# Tuning a nanobody against a bacterial PIN domain protein

The target is a bacterial PIN domain-containing protein.

Target sequence: MRKSIYLDINIVIDILDTNRPNSQSAKALLKHLSYENIKIVISEDMLSTIFYIVKNKQAVLEFFQLIQKRWLISPFGQDVIKEAIKLSLAKNLDFEDTAQCLCAKENGCMALITNDHRFYDCGIKQYTSDEALKNISTFH

Starting nanobody, numbered sequentially along the chain: EVQLVESGGGLVQPGRSLTLSCAASGFTIDDYIMGWYRQAPGKQRELVAAILIGLPIYADSVKGRFTISRDNAKNSIYLQMNSLRPEDTALYYCAALSTGQFKFYWGQGTQVTVSS

Modelled complex:
Amino acid sequence: MRKSIYLDINIVIDILDTNRPNSQSAKALLKHLSYENIKIVISEDMLSTIFYIVKNKQAVLEFFQLIQKRWLISPFGQDVIKEAIKLSLAKNLDFEDTAQCLCAKENGCMALITNDHRFYDCGIKQYTSDEALKNISTFH
Amino acid sequence: EVQLVESGGGLVQPGRSLTLSCAASGFTIDDYIMGWYRQAPGKQRELVAAILIGLPIYADSVKGRFTISRDNAKNSIYLQMNSLRPEDTALYYCAALSTGQFKFYWGQGTQVTVSS
């Protein structure tokens, strides 16, 4: 089975926005993942968020056209949503972070990439973009 | 000032090959998502090939016949077009997506005509 890594929405934004401090490490990571034939997974809610916040809608749609050919754009699904709601209510967690982590777990991702040190821990290994670059050989 | 200049278009017979070049200035191509698009008369502009963060992507109609590549030292991308068909006839555009501003930049285009 082909190995996969889940990207937090902020990693996708880092790739797209060269003014963000982690942009270069995020791009470098994705380049290496592509060379290693590791499948990139994101959740489909990210498309709605990116489309909403970016003014140039045509440019965003062109970007979506490119990623849909090679990335897996996964829905959350009812089970992930139900569990994320339950956990967020019970433990006062960030719903979006919780849903993303559970989505990565349900897709069998070997790791989740985020530069947010407070990101919800659902039991999947997490790396910053810099940490993932330094440990790229462990993703085999 | 961002500029994209295509070259290498022309009239060729079916089955022959052609290489398109796109020289970029005003930015470093490694920082952008670079690609080739084409527009045939009466049709919408369509993606031909792109480099998504080091990963080449191709339209289904050109897979196995076309190859996108880049030369960072010359700040250029290329499209090697093999086994050309009449339906490949189009105005070919080099394009760059600025990730920092979500802005597409387009060249003026180079004509490729495949005819007997």

All structures and binding effects described here are computed predictions, not measurements.

## The CDR2 and CDR3 loops

The first mutant changes I to F at position 53 and F to M at position 102. Predicted binding is greatly improved, and this becomes the reference for the next mutations. In CDR2, F53 keeps contact with the target's I15 and L30, trades K27 for F63 and W71, and adds a backbone hydrogen bond to S34. In CDR3, M102 touches the same target residues as the ring it replaces: L16, V54, A59 and V60. The new aromatic packing may help, but neither mutation is tested alone.

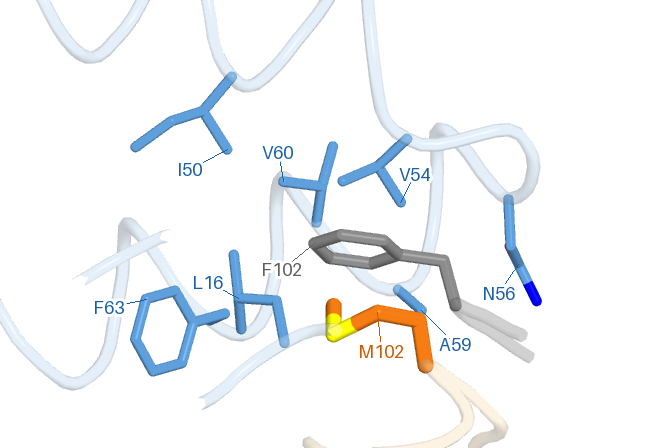
F to M at position 102, with the old side chain gray, the new one orange, and target residues including L16, V54 and V60 blue. These views use one predicted model apiece and draw its polar contacts as dashes; the text counts only contacts that most of the models share.

Changing Y to R at position 58 and G to A at position 100 is computed to be unfavorable. Residue 58 only grazes the target's K69 either way. A100 loses glycine's backbone hydrogen bond with target T18, perhaps because a side chain restricts the loop's shape. The binder's Y37 also loses its hydrogen bond to target E62.

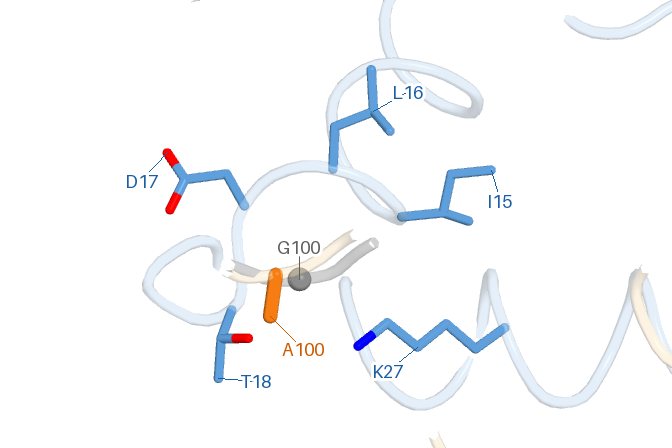
G to A at position 100, beside target L16, D17 and T18.

Pairing Y to R at position 58 with T to N at position 99 reduces predicted binding. Asparagine preserves the hydrogen bond to the backbone of target I15 but gives up packing against L16 and F63, plausibly for lack of threonine's methyl group. The binder's Y37 again loses its bond, so the shared R58 may contribute.

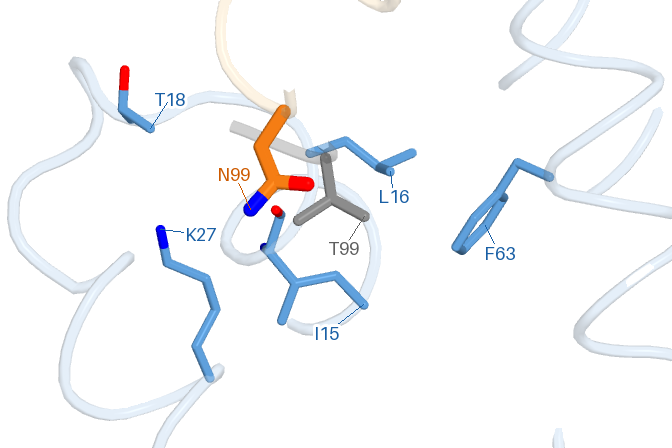
T to N at position 99, with target I15, L16 and F63.

A single mutation, I to W at position 57, is computed to be unfavorable. Isoleucine lies against the target's L66, K69 and R70, whereas tryptophan keeps only K69. The salt bridge from binder D30 to target K31 disappears too, suggesting that the bulky ring disturbs the wider fit.

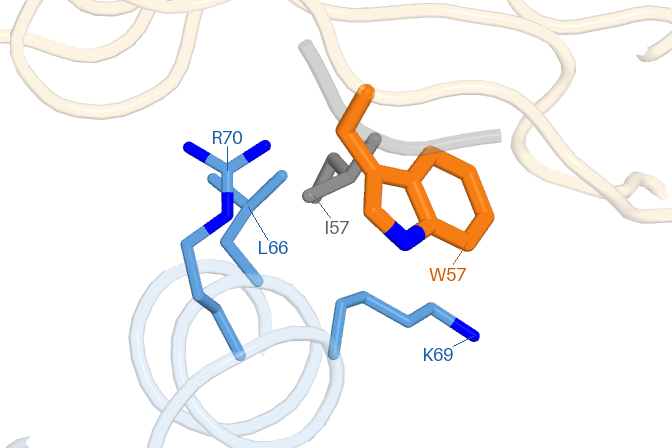
I to W at position 57, with target L66, K69 and R70.

## Around the target's F63 and L66

The next mutant combines I to V at position 33, L to N at position 55, I to Y at position 57 and T to I at position 99. Predicted binding is essentially unchanged, and the reference stays. V33 loses the target's F63, and I99 cannot make threonine's side-chain hydrogen bond. Meanwhile, N55 bonds to the backbone of target S34, and Y57 covers target Q65, L66 and K69. Gains and losses may cancel.

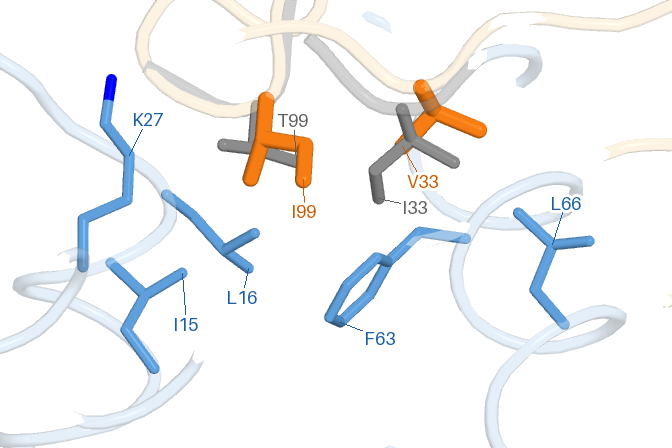
T to I at position 99 and I to V at position 33, with target I15, L16, F63 and L66.

With I to N at position 33, F to V at position 53, L to M at position 97 and T to S at position 99, predicted binding is greatly reduced. All four original residues touch the target's F63, so smaller or more polar replacements may undo a hydrophobic cluster. The mutant cannot be placed reliably, leaving its contacts unknown.

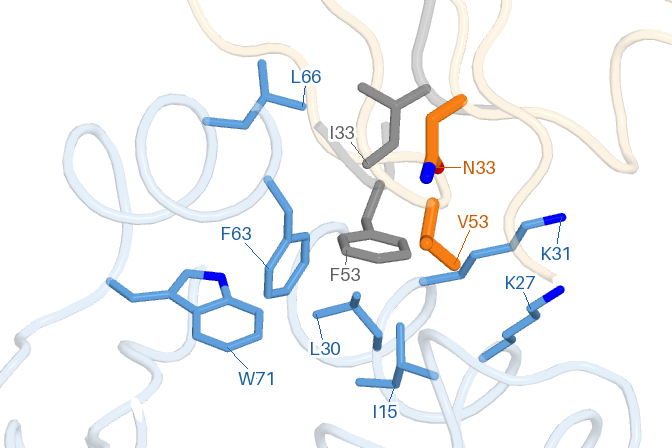
F to V at position 53 and I to N at position 33, with target L30, F63 and W71.

Changing D to Y at position 30, L to K at position 52, F to L at position 53 and G to Y at position 100 is computed to be highly unfavorable. No trustworthy binding geometry emerges. Possible causes include removing the acid that pairs with target K31 and putting a charge where leucine meets target L66, I67 and the positive R70.

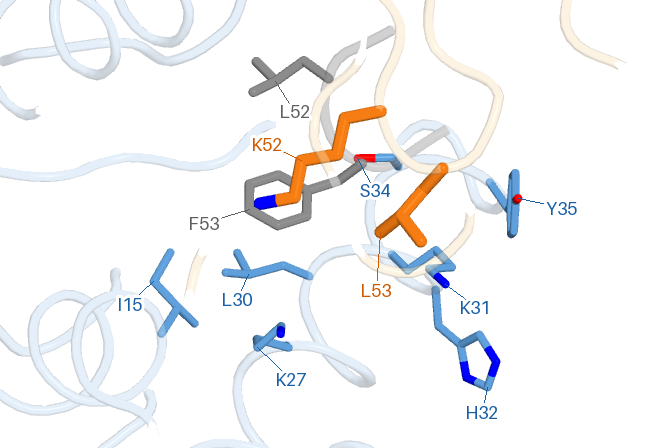
L to K at position 52 and F to L at position 53, overlaid on the reference pose near target L30, K31 and S34.

Combining I to L at position 33 with I to T at position 57 sharply reduces predicted binding. L33 still touches the target's F63 and L66, but T57 loses target L66 and R70, keeping only K69. A hydroxyl may be a poor match for this largely nonpolar spot, although L33 could share the blame.

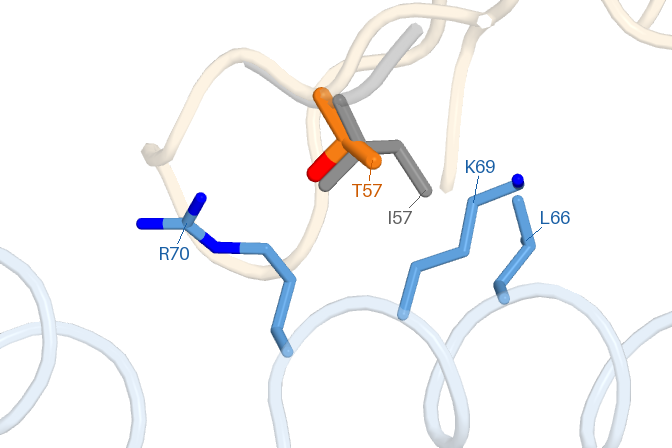
I to T at position 57, with target L66, K69 and R70.

On its own, I to V at position 57 is computed to be favorable, and this mutant becomes the reference. Valine lets go of target R70 but holds L66 and K69. Elsewhere, binder D31 gains a salt bridge to target K31, and framework residues Y37 and L47 gain packing against target E62 and Q65. A smaller, still nonpolar side chain may let the nanobody settle better, even though its F53 loses target F63 and W71.

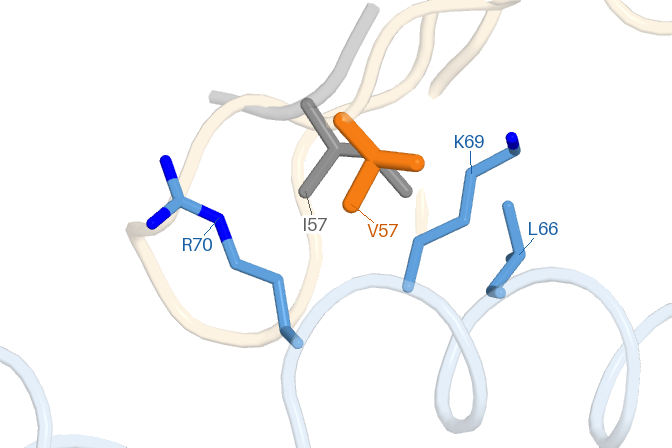
I to V at position 57, with target L66, K69 and R70.

## CDR3 and its neighboring loops

Another mutant carries D to G at position 30, F to D at position 53, L to Y at position 97 and G to R at position 100. Predicted binding is greatly reduced, and the modelled complex is too uncertain to read. An aspartate facing the target's hydrophobic I15 and L30 is one likely cost, and removing binder D30's charge is another.

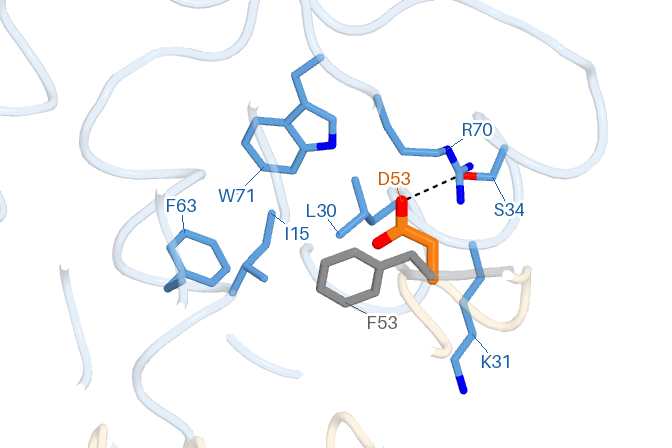
F to D at position 53, with target I15, L30, K31 and S34.

Next come I to V at position 29, S to N at position 98, K to I at position 103 and F to I at position 104. Predicted binding is improved, and all four enter the reference. Residues 29 and 98 make no stable target contact, residue 103 still only brushes target N56 and A59, and I104 rests against target A59 and E62 as phenylalanine does. The contacts do not explain this gain.

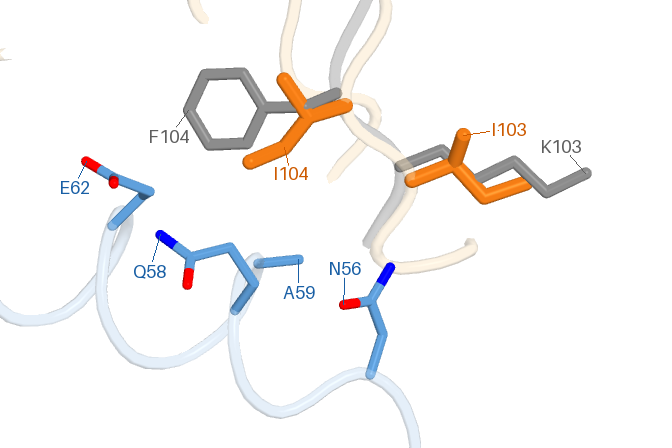
F to I at position 104 and K to I at position 103, near target N56, A59 and E62.

Together, L to I at position 52, F to G at position 53, Q to E at position 101 and M to L at position 102 are computed to be strongly unfavorable. I52 and L102 keep their predecessors' partners, and residue 101 stays peripheral. G53 retains the backbone bond to target S34 but has no side chain to cover I15, L30 and K31, making it the leading suspect.

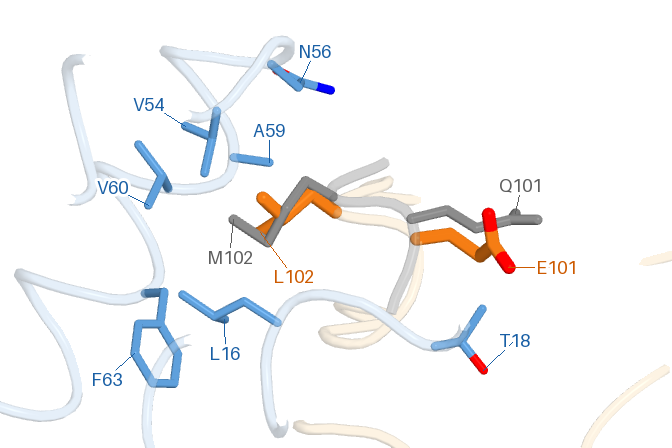
M to L at position 102 and Q to E at position 101, with target L16, T18, V54 and V60.

Changing L to F at position 97, G to R at position 100, M to L at position 102 and I to K at position 103 greatly reduces predicted binding. F97 and R100 both add contacts, but the arginine sits near the target's positive K27. L102 loses target L16, and the binder's A50 and V57 lose target L66. Repulsion and lost packing may outweigh the additions.

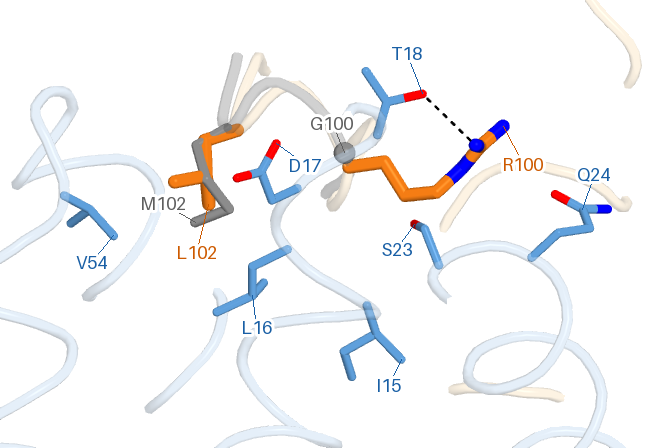
M to L at position 102 and G to R at position 100, with target L16, T18 and V54.

## The target helix from Q58 to R70, and the loop at T18

The pair P to Q at position 56 and L to V at position 97 is computed to be very unfavorable. Q56 loses the backbone hydrogen bond to target R70, which proline's rigidity may help position. The shorter V97 touches target A59 instead of F63, and the binder's L47 and A50 come away from target L66.

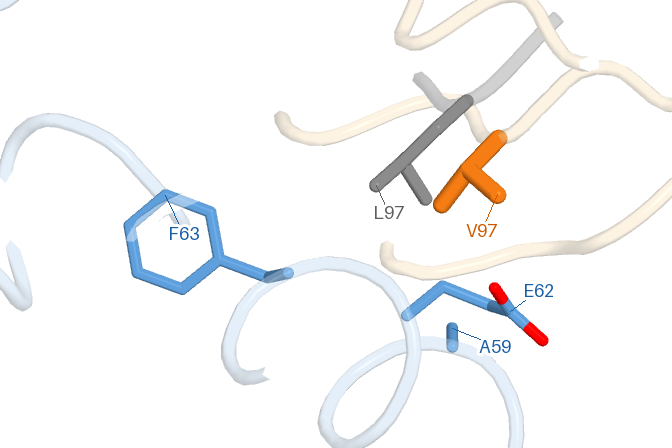
L to V at position 97, with target A59, E62 and F63.

With D to L at position 30, P to V at position 56, V to T at position 57 and I to T at position 104, predicted binding is greatly reduced. The salt bridge to target K31 and the backbone bond to R70 vanish, and T104 leaves target A59 and E62. T57 still reaches target L66, but the whole nanobody shifts, making individual effects hard to separate.

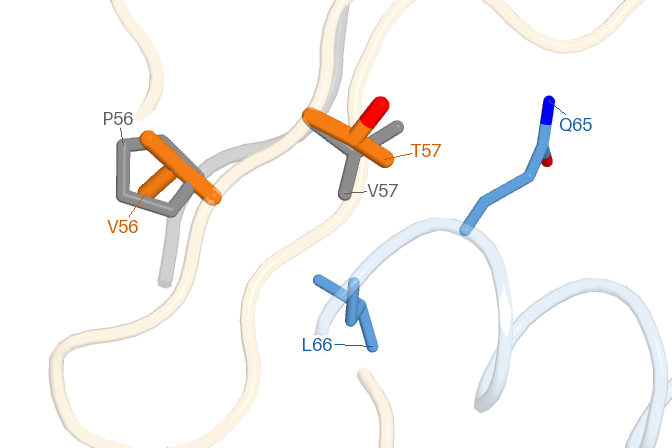
V to T at position 57 and P to V at position 56, near target Q65 and L66, with the reference overlaid on the new pose.

Changing T to S at position 28, N to S at position 98, G to S at position 100 and I to F at position 104 is computed to be unfavorable. Residues 28 and 98 have no lasting target contact, and residue 104 keeps its partners. S100 swaps the backbone bond with target T18 for packing there and a hydrogen bond to K27. That may be a poor trade, though the reversions at 98 and 104 could also matter.

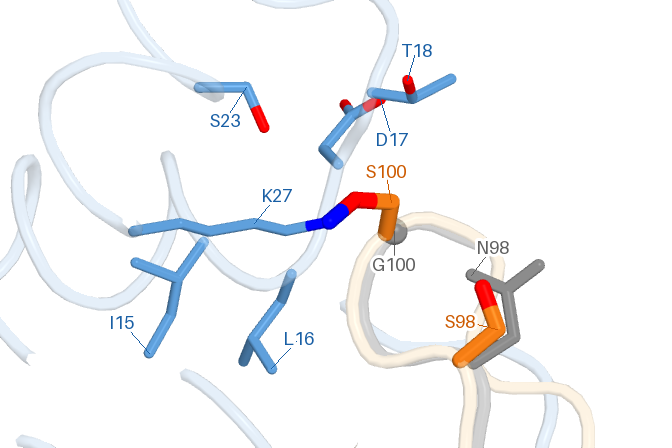
G to S at position 100 and N to S at position 98, with target L16, T18 and K27.

Alone, L to Y at position 55 reduces predicted binding. Tyrosine keeps target R70 but loses S34. Next door, binder P56 loses its backbone bond to target R70 and binder V57 loses target L66, suggesting that the larger ring displaces this stretch of CDR2.

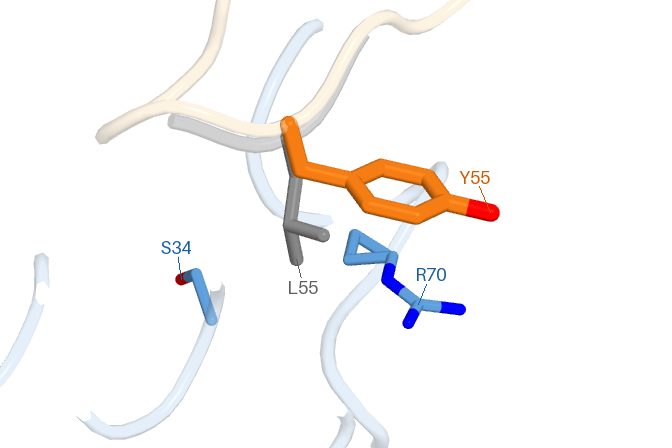
L to Y at position 55, with target S34 and R70.

## The whole interface

The best design carries V29, F53, V57, N98, M102, I103 and I104, and its predicted binding is greatly improved over the start.

Final sequence: EVQLVESGGGLVQPGRSLTLSCAASGFTVDDYIMGWYRQAPGKQRELVAAILFGLPVYADSVKGRFTISRDNAKNSIYLQMNSLRPEDTALYYCAALNTGQMIIYWGQGTQVTVSS

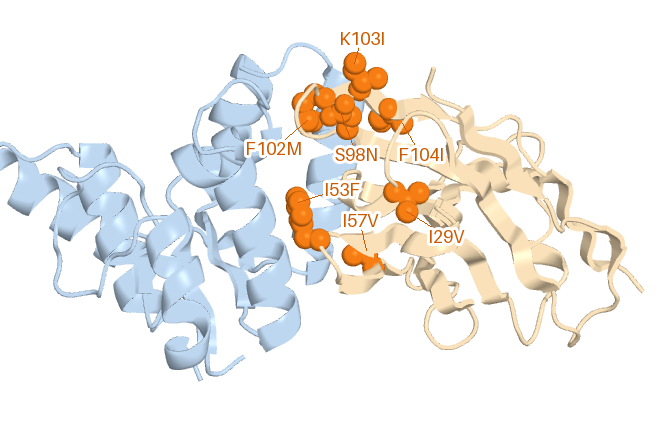
The final complex, with the target pale blue, the binder pale orange and side chains that differ from the start as orange spheres.

The predictions favor a mostly hydrophobic binding face with carefully sized side chains. In CDR2, that means phenylalanine at 53 against target I15 and L30, leucines at 52 and 55 beside target R70, and a small nonpolar valine at 57 on target L66. The binder's I33 and L97 cover target F63, while its flexible M102 spans target L16, V54, A59 and V60.

They also favor keeping the surrounding polar links: binder D30 to target K31, Y37 to target E62, P56 to target R70, T99 to target I15 and G100 to target T18.

The clearest things to avoid are tryptophan at 57 and tyrosine at 55, each tested alone. Predicted binding also falls in every mutant that replaces F53, P56, L97 or G100, or puts threonine at 57, although those warnings all come from combined mutations.